Designing a minibinder for Allorhizobium ampelinum phosphopantetheinyl transferase

A site made largely of β-strands poses a double chemical problem: backbone amides and carbonyls need hydrogen-bond partners, while the side chains above and below them need compatible neighbors. Here the site belongs to phosphopantetheinyl transferase from Allorhizobium ampelinum, and the binder has 67 residues, with two strands and two helices. All structures and binding effects described are computed, not measured.

Target sequence: MGRGLLRTLLSERLKVPEQEIRFVYGPFGKPHLLDYNNNERIHFNVSNAEDVVAIAMSSTTRVGIDVERKKNESYEEIYPFVLSDRELHEVRGADPQLRGAAFISCWTRKEALVKAAGLSISSLATIELSNEQNRIQLCAADWDGTKHLRKFSAWDESLIAGFSVSIACDSARATVKSHRHCFKT

Starting binder: MLILVVVIIKKGGKYKPIVGIYGDDDDDDDVIEELAERTQDIFEDFVDNGDDDVDEFIERLAEMFSQ

Predicted complex (target, then binder):
Amino acid sequence: MGRGLLRTLLSERLKVPEQEIRFVYGPFGKPHLLDYNNNERIHFNVSNAEDVVAIAMSSTTRVGIDVERKKNESYEEIYPFVLSDRELHEVRGADPQLRGAAFISCWTRKEALVKAAGLSISSLATIELSNEQNRIQLCAADWDGTKHLRKFSAWDESLIAGFSVSIACDSARATVKSHRHCFKT
Amino acid sequence: MLILVVVIIKKGGKYKPIVGIYGDDDDDDDVIEELAERTQDIFEDFVDNGDDDVDEFIERLAEMFSQ
Repeated sequence: MGRGLLRTLLSERLKVPEQEIRFVYGPFGKPHLLDYNNNERIHFNVSNAEDVVAIAMSSTTRVGIDVERKKNESYEEIYPFVLSDRELHEVRGADPQLRGAAFISCWTRKEALVKAAGLSISSLATIELSNEQNRIQLCAADWDGTKHLRKFSAWDESLIAGFSVSIACDSARATVKSHRHCFKT
Repeated sequence: MLILVVVIIKKGGKYKPIVGIYGDDDDDDDVIEELAERTQDIFEDFVDNGDDDVDEFIERLAEMFSQ
């Protein structure tokens, strides 16, 4: 059964437009390997926040992406579920005016990492960002279901004012060769 | 190794894309530039066709990578 037919069947059963079926699986943070010919070689991940859609794609590396609006609102009750003990102490000791933004930045990097590695959200507090030079070992599942330690990288992008955008991949050698293009509508 | 990032922002009824391409030192600059140009073409078609179908946009990006 082809991927398009699966989308049609899910659309009918869930009463969701066919084009949204793929996004339903994407927002759960699990990487999905798909190339155009149904060879599982294309890695991609999608994140949505308000008016923003962020897409990361690669033919050679696992990818994760997360986007969130920077808010200084009350996230403090969820800090222990996202931050390691060290990170929690650092954020709680920071200037109150900056805590929300600092937390969101840590959150988006960890969400991108979890999505790239195929981990659950319960792994967030176990990830220690401050101890790695953009290289973090995570237990990641291969396509055959076996789990291995792999080195991941995560970084922030200042792509959109007011949003935190983070990208993650399973390569420690990624360098920024960024080409920003502002397309006319 | 190449990673394509596309961020689509809807402001005032218009879509504005931001494209980032990430690689290592071994990547050919000509390949990176071609990827950026093909991404721009796919995005312009997305906008011209009503800009409602992000899944189709993603599928076209994936098709580009499979070549």

Each step makes substitutions in the binder and is compared with the reference, the best design so far.

Step 1. What does E63D, in the binder's second helix, do?

Result: Predicted affinity is essentially unchanged, and the reference stays. Glu63 has no lasting contact with the target. The shorter Asp63 keeps the negative charge and touches target Arg13, without evident benefit.

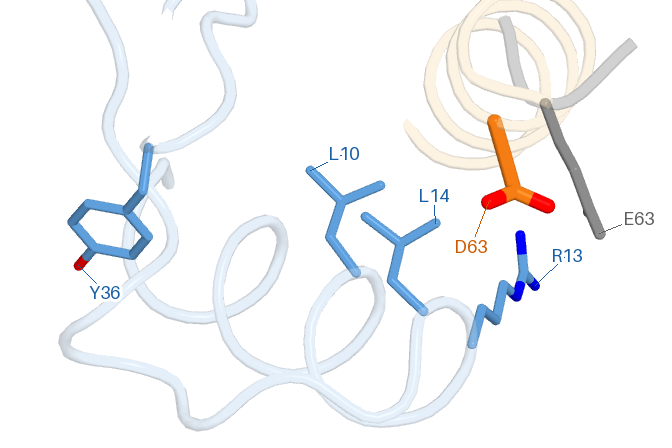
E63D near target Arg13 and Tyr36, with the old side chain gray, the new one orange and target residues blue. These views use one predicted model apiece and draw its polar contacts as dashes; the text goes by what most predictions agree on, which may be fewer bonds.

Step 2. How does D24F/E33N/E63R, spanning a loop and both helices, compare?

Result: It ranks worse and is dropped. Binder Phe24 meets target Trp155, but the backbone hydrogen bond from Asp24 to target Lys177 disappears. Position 33 stays out of contact, while Arg63 brings a positive charge close to target Arg13. Repulsion and the lost bond may both matter, though the binder also shifts and no substitution is isolated.

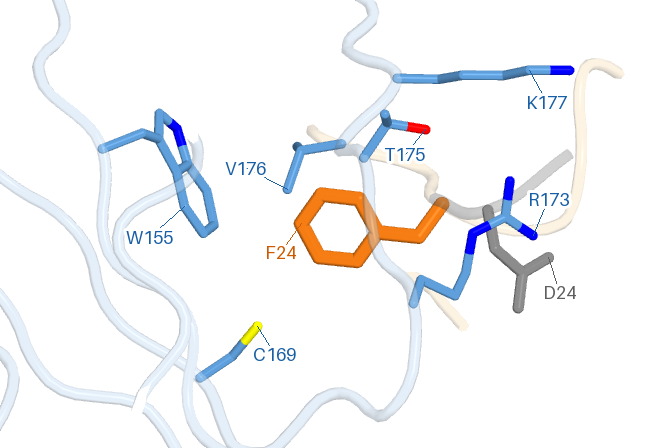
D24F with target Trp155, Arg173 and Lys177.

Step 3. What follows from I3L/K10Q/V19G in the two strands?

Result: Predicted affinity is far lower, and the variant is discarded. It cannot be placed reliably on the target, so its contacts are unknown. In the reference, binder Ile3 rests against target Thr61, Val63 and Cys169, and Lys10 pairs its backbone with target Asp51. Val19 pairs with target Arg180 and touches Phe183. Glycine removes that side chain and tends to loosen strands, making V19G a plausible but unproven culprit.

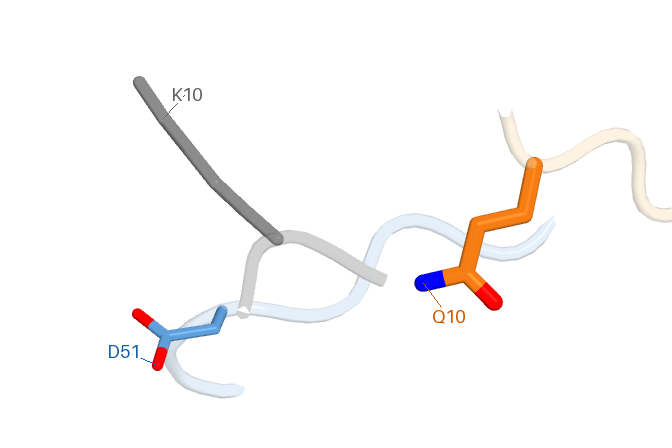
K10Q laid onto the earlier design's pose, beside target Asp51.

Step 4. What about V7I/K14A/E33L, in both strands and the first helix?

Result: The variant ranks level with the reference, which is retained. Binder Ile7 keeps valine's contacts with target Ala54 and Ile160 and adds Val165, but binder Ile9 loses Ile160, so the gain may be offset. Ala14 gives up a faint contact with target Thr185, and Leu33 only grazes target His181.

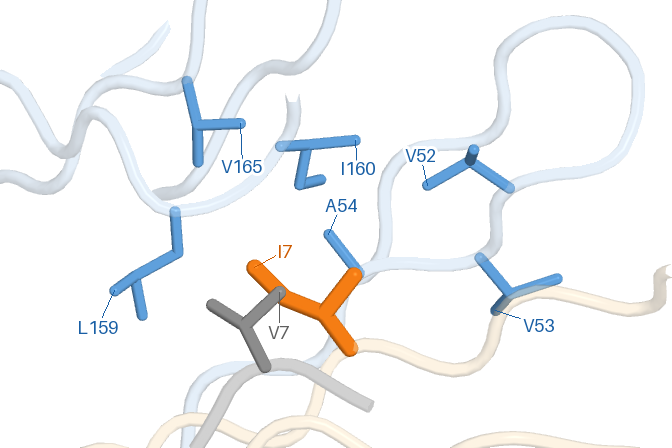
V7I among target Ala54, Ile160 and Val165.

Step 5. How does E59N, in the second helix, fare?

Result: No real change in binding is predicted, so it is not adopted. Binder Glu59 makes no persistent contact, and Asn59 merely brushes target Tyr36. The binder shifts, and its Asp24 and Asp25 form salt bridges with target Arg173 and Lys177, respectively, without a net advantage.

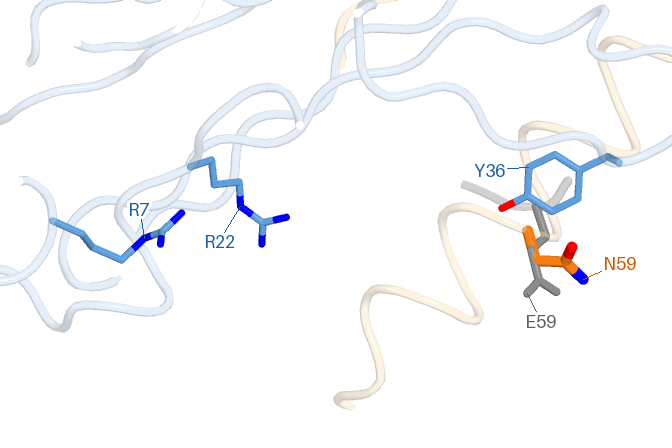
E59N with target Arg7, Arg22 and Tyr36.

Step 6. What is the effect of V7I/Y22F/Q40E, in both strands and the first helix?

Result: It is predicted to boost binding and becomes the reference. Binder Ile7 adds target Leu159 to its neighbors. Phe22 gives up tyrosine's hydrogen bond to target Glu157 and its contact with Trp155, but gains Leu159, Ala174 and Thr175, a largely nonpolar setting that may suit a ring without a hydroxyl. At binder position 40, contact with target Phe183 gives way to contact with Cys182 and a salt bridge to Arg180. V7I also appears in the neutral step 4, hinting that the other two matter more, but none is tested alone.

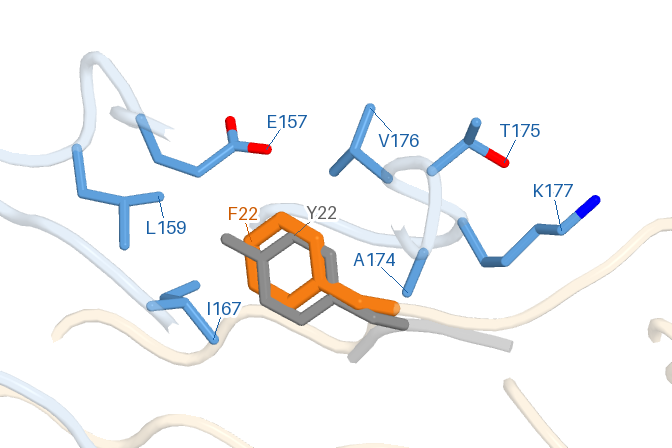
Y22F among target Glu157, Leu159, Ile167 and Val176.

Step 7. What happens with E40G/F57Y/L61G, all in the helices?

Result: The variant scores far below the reference and is rejected. Binder Gly40 loses the salt bridge to target Arg180, and Gly61 loses leucine's contact with target Met57. Tyr57 keeps target Ile55 and adds Leu6 and Val53 as the binder repositions. Glycines strip away side chains and tend to weaken helices, which probably outweighs these new contacts, although the effects cannot be separated.

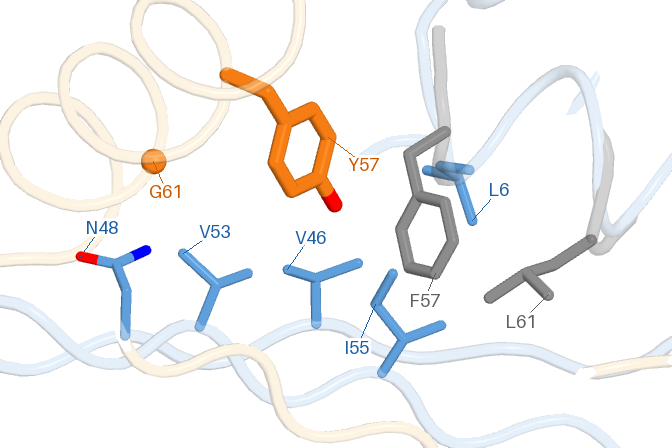
F57Y/L61G, with the old binder laid onto the new pose, near target Leu6, Asn48, Val53 and Ile55.

Step 8. How does I7V/V19I/I21M, within the strands, rank?

Result: Predicted affinity is lower, so the reference holds. Binder Val7 no longer reaches target Leu159. Ile19 loses the backbone pairing with target Arg180, and Met21 loses that with Lys177 and Ser178, leaving only glancing contacts. Poorer pairing of the second strand is a likely cause, though no single substitution can be blamed.

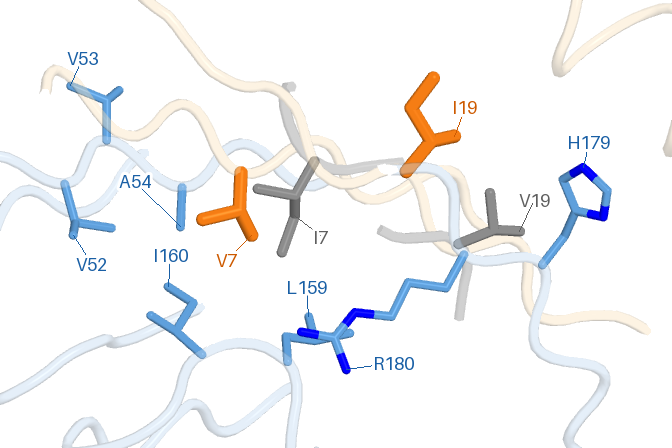
I7V/V19I with target Ala54, Leu159, Ile160 and Arg180.

Step 9. What does A62L do in the second helix?

Result: It ranks about the same and is not kept. Binder Ala62 already touches target Leu34, Ile42 and Met57, and leucine extends to Tyr36 and Phe44. There appears to be room here, but filling it brings no predicted reward.

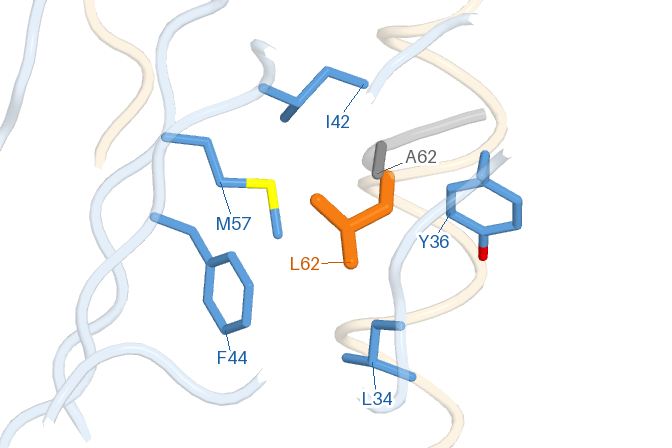
A62L among target Leu34, Tyr36, Ile42, Phe44 and Met57.

Step 10. What comes of I21D in the second strand?

Result: It is predicted to destabilize the complex greatly and is set aside. Binder Ile21 pairs its backbone with target Lys177 and Ser178 and leans against Ser178. Asp21 holds no stable contact, the binder moves, and its Pro17 loses backbone pairing with target Cys182. Aspartate is charged and a poor strand former, which may explain why the damage spreads.

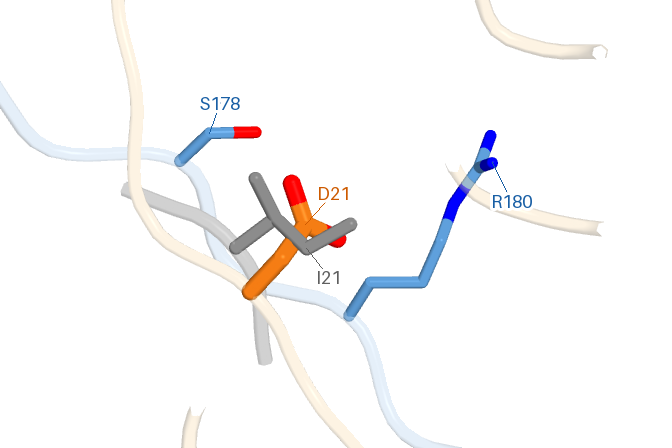
I21D beside target Ser178 and Arg180.

Step 11. How does V5D, in the first strand, compare?

Result: It ranks far worse, and the reference remains. Binder Val5 nestles against target Ala56 and Ile65, whereas the variant yields no trustworthy binding arrangement. The likely reason is the cost of stripping water from a carboxylate to put it among nonpolar side chains.

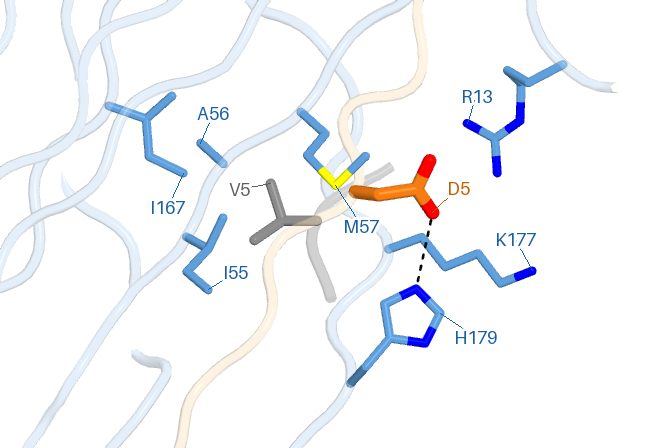
V5D with target Ile55, Ala56, Met57 and Ile167.

Step 12. What about L4E, in the same strand?

Result: This substitution is predicted to diminish binding and is not carried forward. Binder Glu4 keeps leucine's backbone pairing with target Met57, but binder Ala62 loses contact with Met57, and Phe65 with target Ser58. A charge here may disturb the nonpolar surroundings where the second helix meets the target.

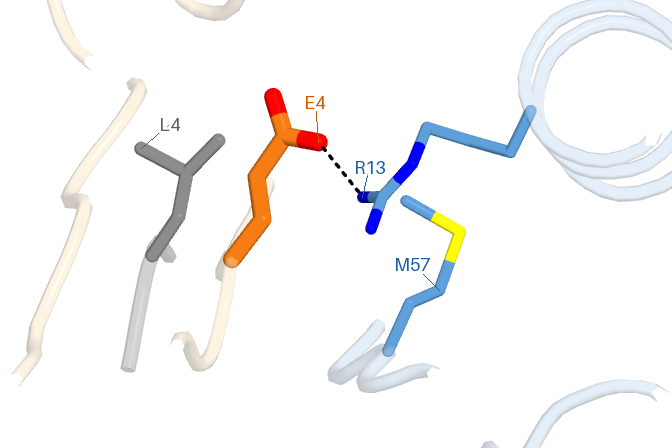
L4E near target Arg13 and Met57.

Step 13. What follows from I7L/A62I/S66K, in the first strand and second helix?

Result: Predicted affinity hardly moves, and the reference stands. Binder Leu7 keeps isoleucine's neighbors and adds target Val52. Ile62 trades target Leu34 for Phe44, while Lys66 exchanges serine's contact with target Tyr36 for a salt bridge to target Glu40. Together these changes seem merely tolerated.

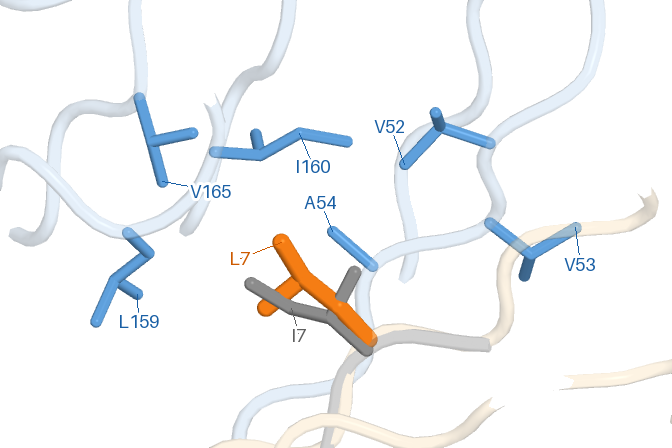
I7L among target Val52, Ala54, Leu159 and Ile160.

Step 14. How does L4Y, in the first strand, fare?

Result: It scores above the reference and replaces it. Binder Tyr4 preserves the backbone pairing with target Met57 and also lies against that residue, a contact leucine lacks. Binder Ile8 and Ile9 gain target Val53 and Val52, respectively, though some contacts elsewhere are lost. Aromatic rings associate well with methionine, which could explain why tyrosine ranks above leucine while glutamate ranks below it.

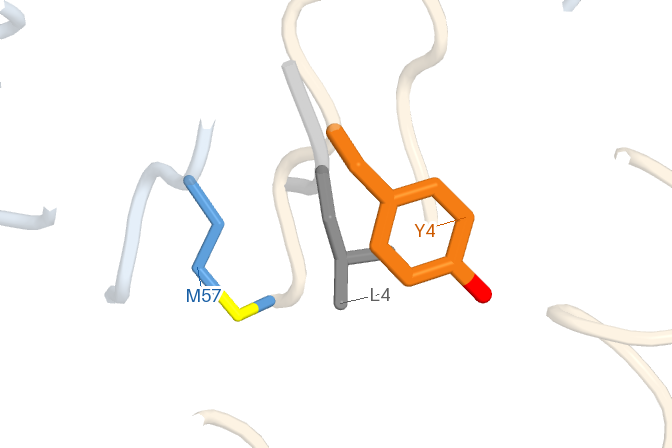
L4Y beside target Met57, with the old binder laid onto the new pose.

Step 15. What does I21V do in the second strand?

Result: The two designs rank about equally, and the reference is kept. Like isoleucine, binder Val21 pairs with target Lys177 and Ser178 and touches Lys177. Both residues are β-branched and favor strands, which may be what the aspartate and methionine variants lack.

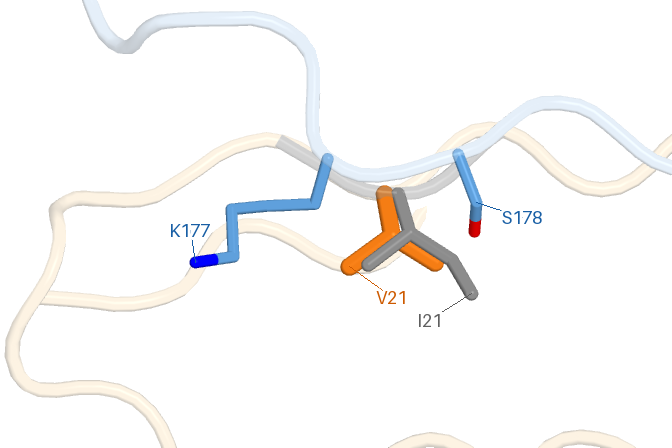
I21V beside target Lys177 and Ser178.

The best design overall comes from step 14. It carries L4Y/V7I/Y22F/Q40E and ranks far better than the start, with a confidently predicted interface.

Final binder: MLIYVVIIIKKGGKYKPIVGIFGDDDDDDDVIEELAERTEDIFEDFVDNGDDDVDEFIERLAEMFSQ

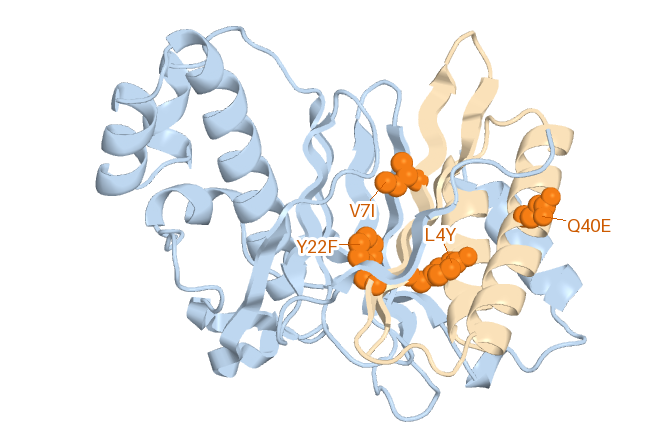
The whole final complex, with the target pale blue, the binder pale orange and side chains that differ from the start as orange spheres.

The predictions favor a binder that pairs one strand with target Asp51 to Met57 and another with target Thr175 to Arg180. In the first, they favor an aromatic residue at binder position 4, against target Met57, and a nonpolar one at 5, against Ala56. Position 7, near target Leu159 and Ile160, appears to accept valine, isoleucine or leucine. In the second, they support keeping Val19 and having isoleucine or valine at 21.

Binder Phe22 and Glu40 arrive together in an improved design, so their individual value is uncertain, and the final model shows Glu40 against target Phe183 rather than bridging to Arg180. Binder Leu61 and Phe65 supply nonpolar cover for target Met57, while extra bulk at 62 earns nothing.

The predictions argue against acidic residues at binder positions 4, 5 and 21. More tentatively, since the evidence comes from combined substitutions, they disfavor glycine at 19, 40 or 61 and a positive charge near target Arg13.